Student: The target is a DUF3576 domain-containing protein from Alphaproteobacteria: MLGSGPRATAPDAGIGVNAFLWRASLDTLSFMPLEQIDPFGGVIITDWYANPEAPEERFKATVYVLDSRLRADALSVQLFRQARNPSTGDWTDVVVDQGTRIQVENAILTRARQMRISQLPGS

The starting nanobody, numbered sequentially, is: EVQLVESGGGLVQAGGSLRLFCAASGFTISNALMAWLRQAPGKRREWVAMITDDGRTAYADSVKDRFTISRDNAKNTVSLQMNSLKPEDTAIYFCAAVFFGPRDDSRLYVHWGQGTQVTVSS

In silico complex, binder last:
């Protein structure tokens, strides 16, 4: 329903996306190229990333920031993983361990809480 | 007083190019996510291109590989190079800055420009 278009918001009014979760998501996933960012919808979609030390696998993440409050249930991470067949070069989907998703979510939350406690860079 | 002022819009034939500029005053863009959005008649405003404070970019599928966003923090400006323009790109283009609120405010804030018209004739 809601597209990628922004809402017309007055400068003195915030939007329904927690700033610390938003920034922590971008920072935690900073090694990944970005496909789409929508701060008003609270959506970050990365492009595929393969670690140079393990180029036979690649990862993609979609992050949703669902609330203006800093809470664990305001963050939803979807992870996608593919492995490359070295003979054909084709990428096929591989199961992502649930623990990995939880680890990413916890890393974002920890970073967001740290940012809330300390001053933001370049203020 | 905080302002974003767009320039560089105009009329261009399909296949042509334009470069839009956005100048910020009253604040520094160095810690902001900067974006270009557009709104065609009768349509919702949509994100076109974004650039993070650390230089990572993202584009709408409809403009990918044709448009390039860049920022110049020293000049406090952001630009949008638009190549291979199509009539579907006709819209008012807006510059936006997305930034953190004060330390005790957990919300994102947005400053908007007034917009610049781009018209692509077939």
């Amino acid at each position: 329903m809601l597209g990628s278009g922004p809402r017309a918001t007055a400068p003195d009014a915030g939007i329904g996306v927690n700033a610390f979760l938003w920034r922590a998501s971008l920072d935690t996933l900073s090694f990944m190229p970005l496909e789409q960012i929508d701060p008003f919808g609270g959506v970050i979609i990365t492009d595929w990333y393969a670690n140079p030390e393990a180029p036979e696998e690649r990862f993609k993440a979609t992050v949703y920031v669902l609330d203006s409050r800093l809470r664990a249930d305001a963050l939803s991470v979807q992870l996608f993983r593919q492995a490359r067949n070295p003979s054909t070069g084709d990428w096929t989907d591989v199961v992502v361990d649930q623990g990995t998703r939880i680890q990413v979510e916890n890393a974002i939350l920890t970073r967001a809480r740290q940012m809330r406690i300390s001053q933001l860079p370049g203020s | 007083e905080v302002q974003l002022v767009e320039s560089g819009g105009g009329l261009v034939q399909a296949g042509g190019s334009l470069r839009l500029f956005c100048a910020a005053s009253g604040f520094t863009i160095s810690n902001a996510l900067m974006a270009w959005l557009r709104q065609a008649p009768g349509k919702r405003r949509e994100w076109v291109a974004m650039i993070t404070d650390d230089g990572r970019t993202a584009y709408a599928d409809s403009v990918k590989d044709r448009f390039t966003i860049s920022r110049d923090n020293a000049k406090n400006t952001v630009s949008l190079q638009m190549n291979s323009l199509k009539p579907e790109d006709t819209a008012i283009y807006f510059c936006a800055a997305v930034f953190f609120g004060p330390r005790d405010d957990s919300r994102l804030y947005v400053h908007w420009g007034q917009g610049t018209q781009v018209t692509v004739s077939s």

Tutor: All structures and outcomes here are computed predictions, with no binding measured.

Student: Binder Ser106 touches target Phe20 and hydrogen-bonds to the backbones of Ala19 and Ser68. Can I order S106F without worrying about losing binding?

Tutor: No, predicted binding drops. The variant has no reliable placement, perhaps because a rigid ring fits poorly here.

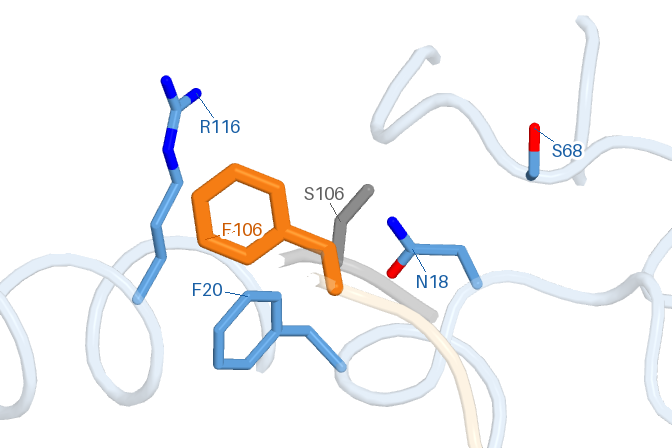
S106F, with the old side chain gray, the new one orange, and target Asn18, Phe20, Ser68 and Arg116 blue. These views use one predicted model apiece and draw its polar contacts as dashes; the text follows the consensus of the predictions, so the two can differ.

Student: Binder Arg107 rests against target Gly14. Does R107G lose or gain affinity?

Tutor: It is predicted to lose affinity, and the pose becomes uncertain. Glycine may leave the CDR3 loop too flexible.

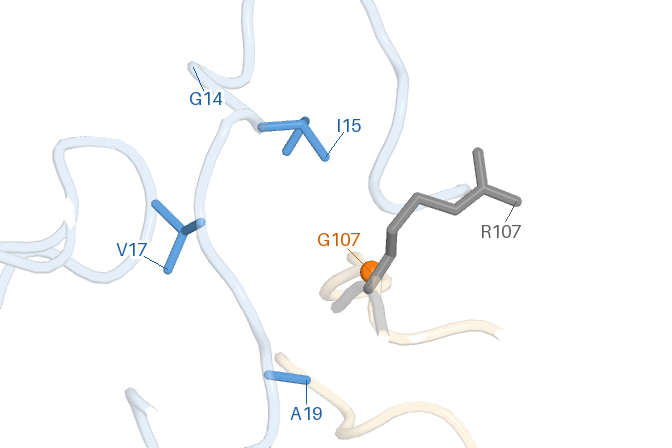
R107G beside target Gly14, Ile15, Val17 and Ala19.

Student: Consider A58R, where the alanine meets target Gln36 and Ile37. Does it raise, lower or preserve binding?

Tutor: It lowers predicted binding. No convincing complex emerges; arginine may be too long to sit against this target strand.

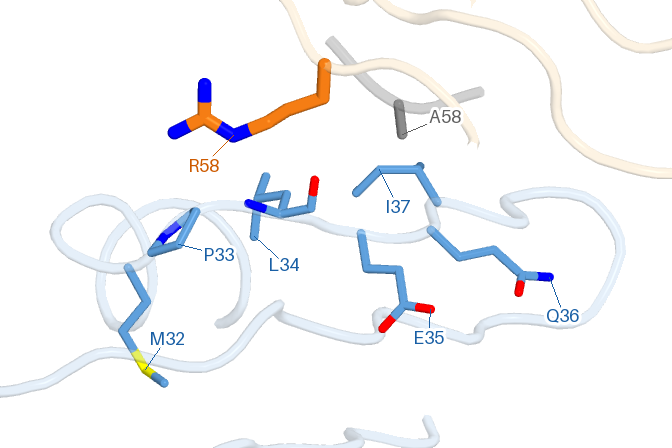
A58R along target Met32 to Ile37.

Student: Binder Tyr109 lies along target Pro11 to Gly14. What is the expected outcome of Y109E?

Tutor: Probably unchanged binding in the model, so the start remains the working design. Glutamate finds no lasting partner, and binder Ala58 loses target Ile37. The ring's contacts seem dispensable.

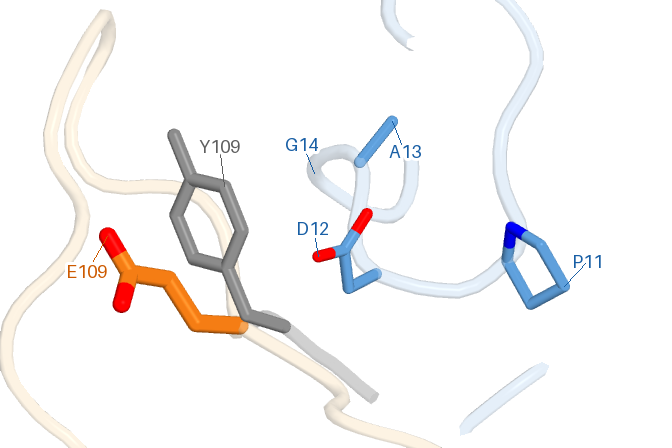
Y109E with target Pro11 to Gly14.

Student: Binder Phe100 touches target Ala19, Arg23 and Leu120, while binder Arg107 touches target Gly14. Can I order F100A/R107S without losing binding?

Tutor: Yes, binding is expected to improve, and this becomes the working design. Ala100 only grazes target Ala19, while Ser107 hydrogen-bonds to the backbone of target Ile15 and Gly16. That may anchor the loop, but neither mutation can be credited alone.

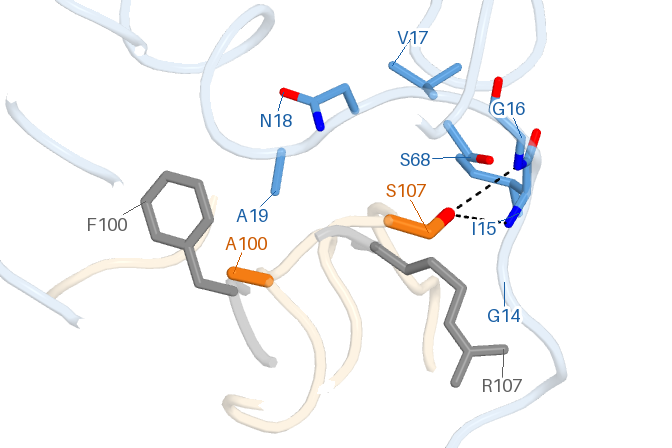
F100A/R107S with target Gly14 to Ala19 and Ser68.

Student: With binder Ala100 just brushing target Ala19, does A100E lose or gain affinity?

Tutor: It gains predicted affinity and is kept. Glu100 sits against target Ala19, and binder Asn31 gains a backbone hydrogen bond to target Arg23. An acid may suit that arginine's positively charged neighborhood.

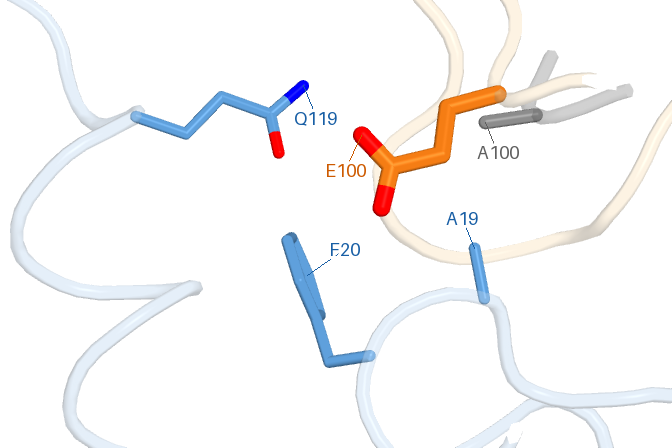
A100E near target Ala19, Phe20 and Gln119.

Student: Consider L33F in CDR1, where the leucine contacts target Ile37. Does it raise, lower or preserve binding?

Tutor: It lowers modelled binding. The ring meets target Trp22, Arg23 and Leu26 instead, and binder Glu100 gains a hydrogen bond to target Gln119. These apparently don't compensate for leaving Ile37 or accommodating the bulk.

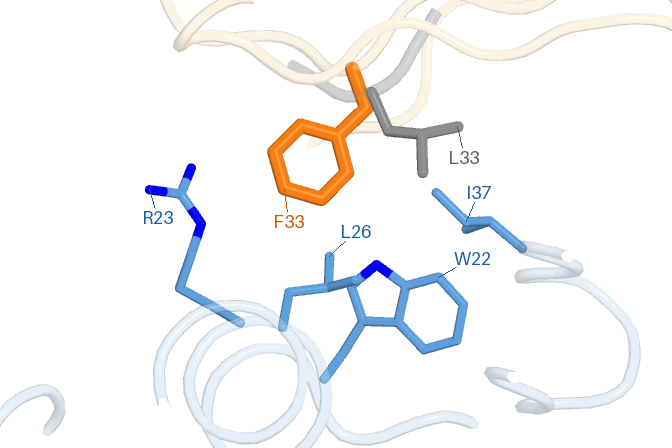
L33F among target Trp22, Arg23, Leu26 and Ile37.

Student: Binder Leu108 pairs its backbone with target Ile15 and Val17, and nestles among them, Ala19 and Trp22. What should I expect from L108W?

Tutor: Greatly diminished predicted binding, with no dependable pose. Tryptophan probably overfills this hydrophobic pocket.

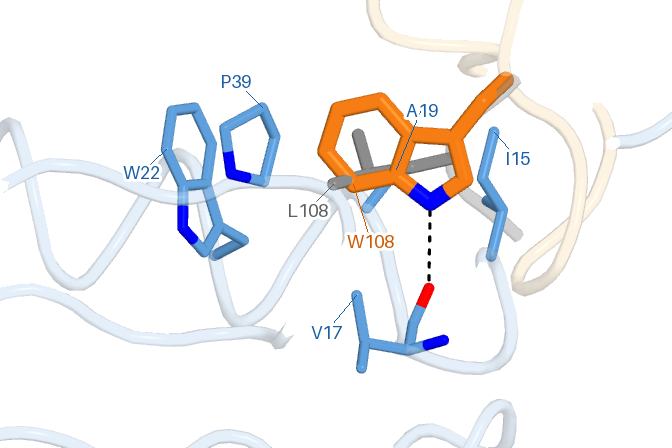
L108W among target Ile15, Val17, Ala19, Trp22 and Pro39.

Student: Binder Phe99 has no consistent target contact. Can I order F99L without sacrificing binding?

Tutor: Yes, predicted binding improves, so it joins the working design. Leu99 has no regular partner either. Binder Arg56 and Tyr109 gain hydrogen bonds to the backbones of target Met32 and Gly14, respectively, and binder Glu100 gains one to target Gln119, while binder Val110 loses target Ile15. The effect looks indirect, perhaps through loop shape.

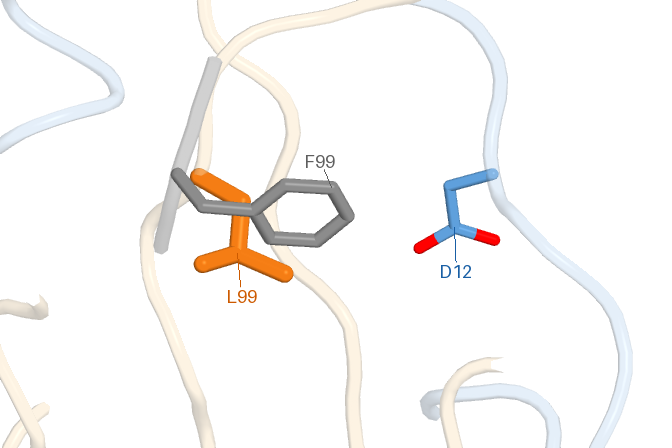
F99L with target Asp12.

Student: Binder Ala58 now skims target Glu35, Gln36 and Ile37. Does A58Q lose or gain affinity relative to the working design?

Tutor: It loses a great deal of predicted affinity and cannot be placed reliably. Glutamine is neutral, so length looks like the problem it shares with arginine.

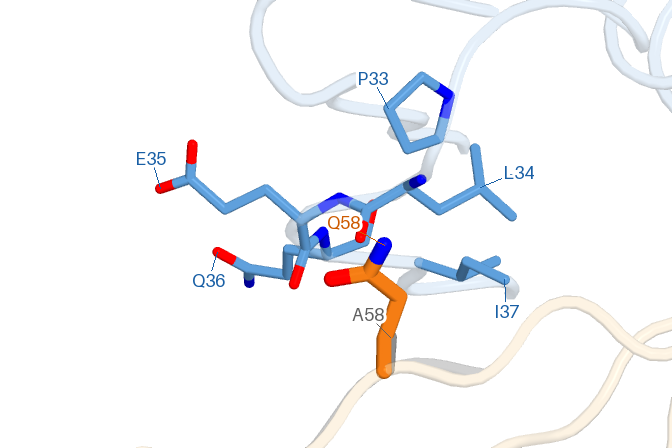
A58Q laid onto the earlier design's pose, beside target Pro33 to Ile37.

Student: Consider T57L/S106M. Binder Thr57 grazes target Leu34; binder Ser106 hydrogen-bonds to target Asn18, Ala19 and Ser68 and touches Phe20. Does the pair raise, lower or preserve binding?

Tutor: It roughly preserves predicted binding and isn't adopted. Leu57 still grazes Leu34. Met106 keeps the Ala19 backbone bond and Phe20 contact, trading its other bonds for contact with target Leu70 and Arg116. Binder Arg56 loses its bond to target Met32. Flexible methionine may adapt where phenylalanine cannot.

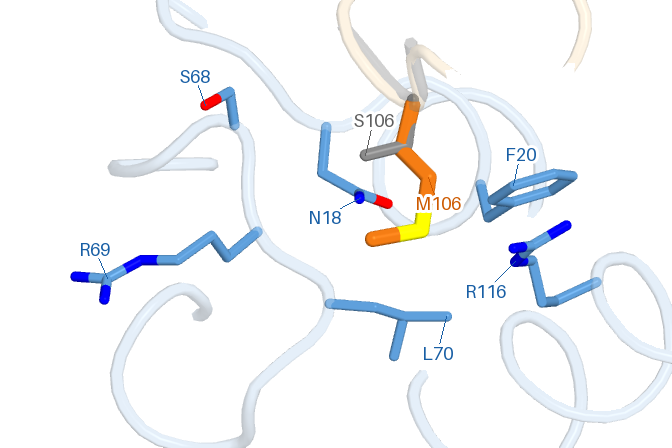
S106M with target Asn18, Phe20, Ser68 to Leu70 and Arg116.

Student: Binder Ala58 still lightly touches target Glu35 to Ile37. What is the expected outcome of A58V?

Tutor: Improved binding is predicted, and valine is carried forward. It fits against target Leu34 through Ile37, suggesting that a compact, branched side chain fills the gap. Target Arg23 now forms a salt bridge with binder Glu100, giving up its links to binder Asp53 and Asn31.

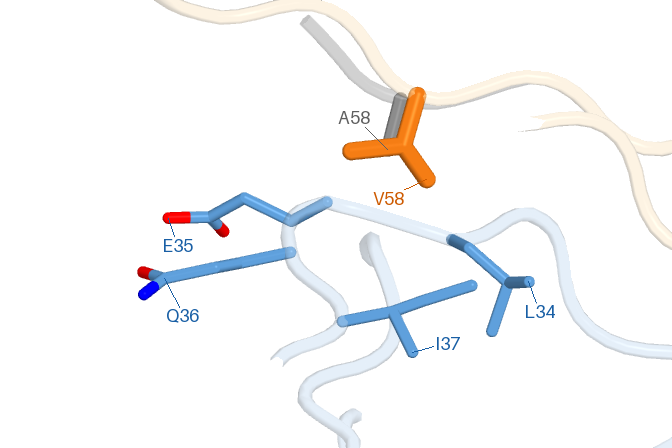
A58V against target Leu34 to Ile37.

Student: Binder Thr57 hardly reaches target Leu34. Can I order T57R without worrying about binding?

Tutor: Yes, predicted binding holds about steady, though the working design keeps threonine. Arginine makes the same marginal contact, so this side chain probably matters little.

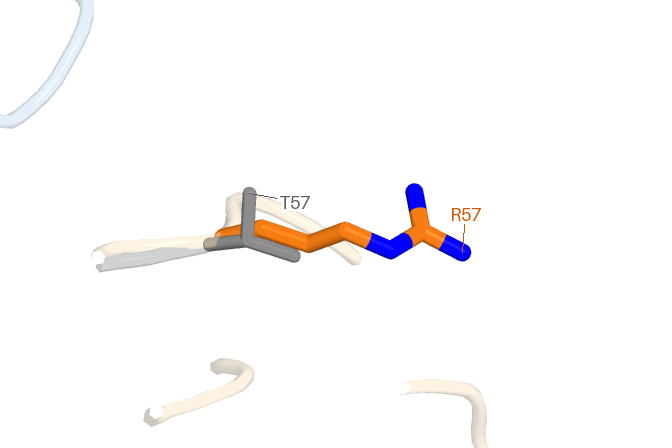
T57R, with no target residue close enough to draw.

Student: Binder Leu108 sits among target Ile15, Val17, Ala19 and Trp22. Does L108G lose or gain affinity?

Tutor: Computed affinity falls sharply, leaving no trustworthy pose. Glycine probably empties the pocket and loosens the backbone pairing.

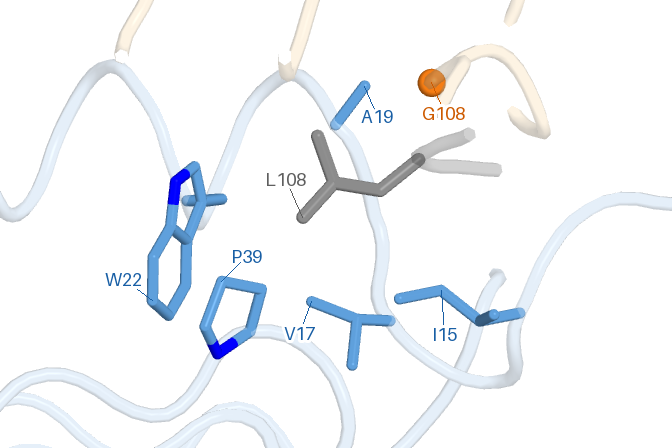
L108G laid onto the earlier design's pose, with target Ile15, Val17, Ala19, Trp22 and Pro39.

Student: Consider E100A/V110Y. Binder Glu100 bonds with target Arg23 and Gln119, and binder Val110 touches target Phe40. Is binding raised, lowered or preserved?

Tutor: Lowered, in the prediction. Tyr110 reaches target Ile15, Pro39 and Phe40, and binder Leu33 picks up Pro39, but Ala100 merely brushes target Ala19. Losing glutamate's bonds is a plausible cause, given the earlier A100E gain, although tyrosine's own effect is unresolved.

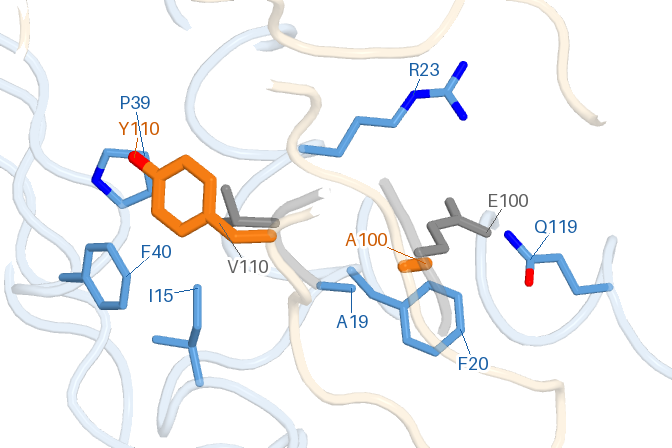
E100A/V110Y with target Ile15, Ala19, Arg23, Pro39, Phe40 and Gln119.

Student: Which variant ranks best overall?

Tutor: A58V/F99L/F100E/R107S, predicted to bind far better than the start: EVQLVESGGGLVQAGGSLRLFCAASGFTISNALMAWLRQAPGKRREWVAMITDDGRTVYADSVKDRFTISRDNAKNTVSLQMNSLKPEDTAIYFCAAVLEGPRDDSSLYVHWGQGTQVTVSS

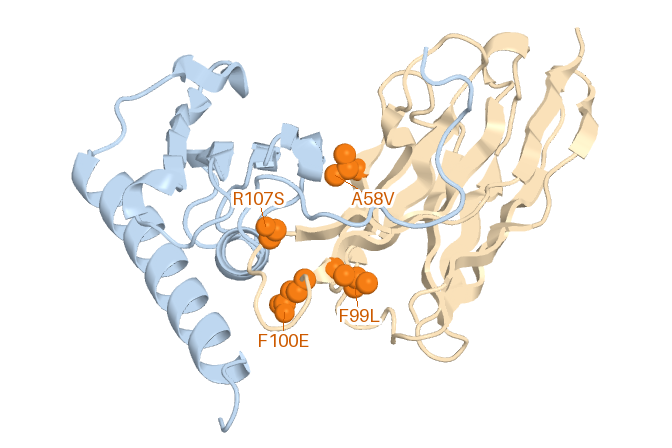
The final complex, with the target pale blue, the binder pale orange and the changed side chains as orange spheres.

Student: What does this target want from a binder?

Tutor: The predictions favor closely fitted hydrophobic side chains: leucine at binder 108 in the pocket by target Trp22, valine at 58 against the target strand, and leucine at 33 beside target Ile37. Binder Trp47, Met50, Val98 and Val110 cover the patch around target Pro39 and Phe40, and binder Arg56 bonds to the target backbone, though no variant tests these individually.

In CDR3, they favor glutamate at 100 facing target Arg23 and Gln119, leucine at 99, and serines at 106 and 107, with Ser107 supported only as part of a pair. Binder positions 57 and 109 appear tolerant. They argue against aromatic rings at 33, 106 and 108, long side chains at 58, and glycine at 107 or 108.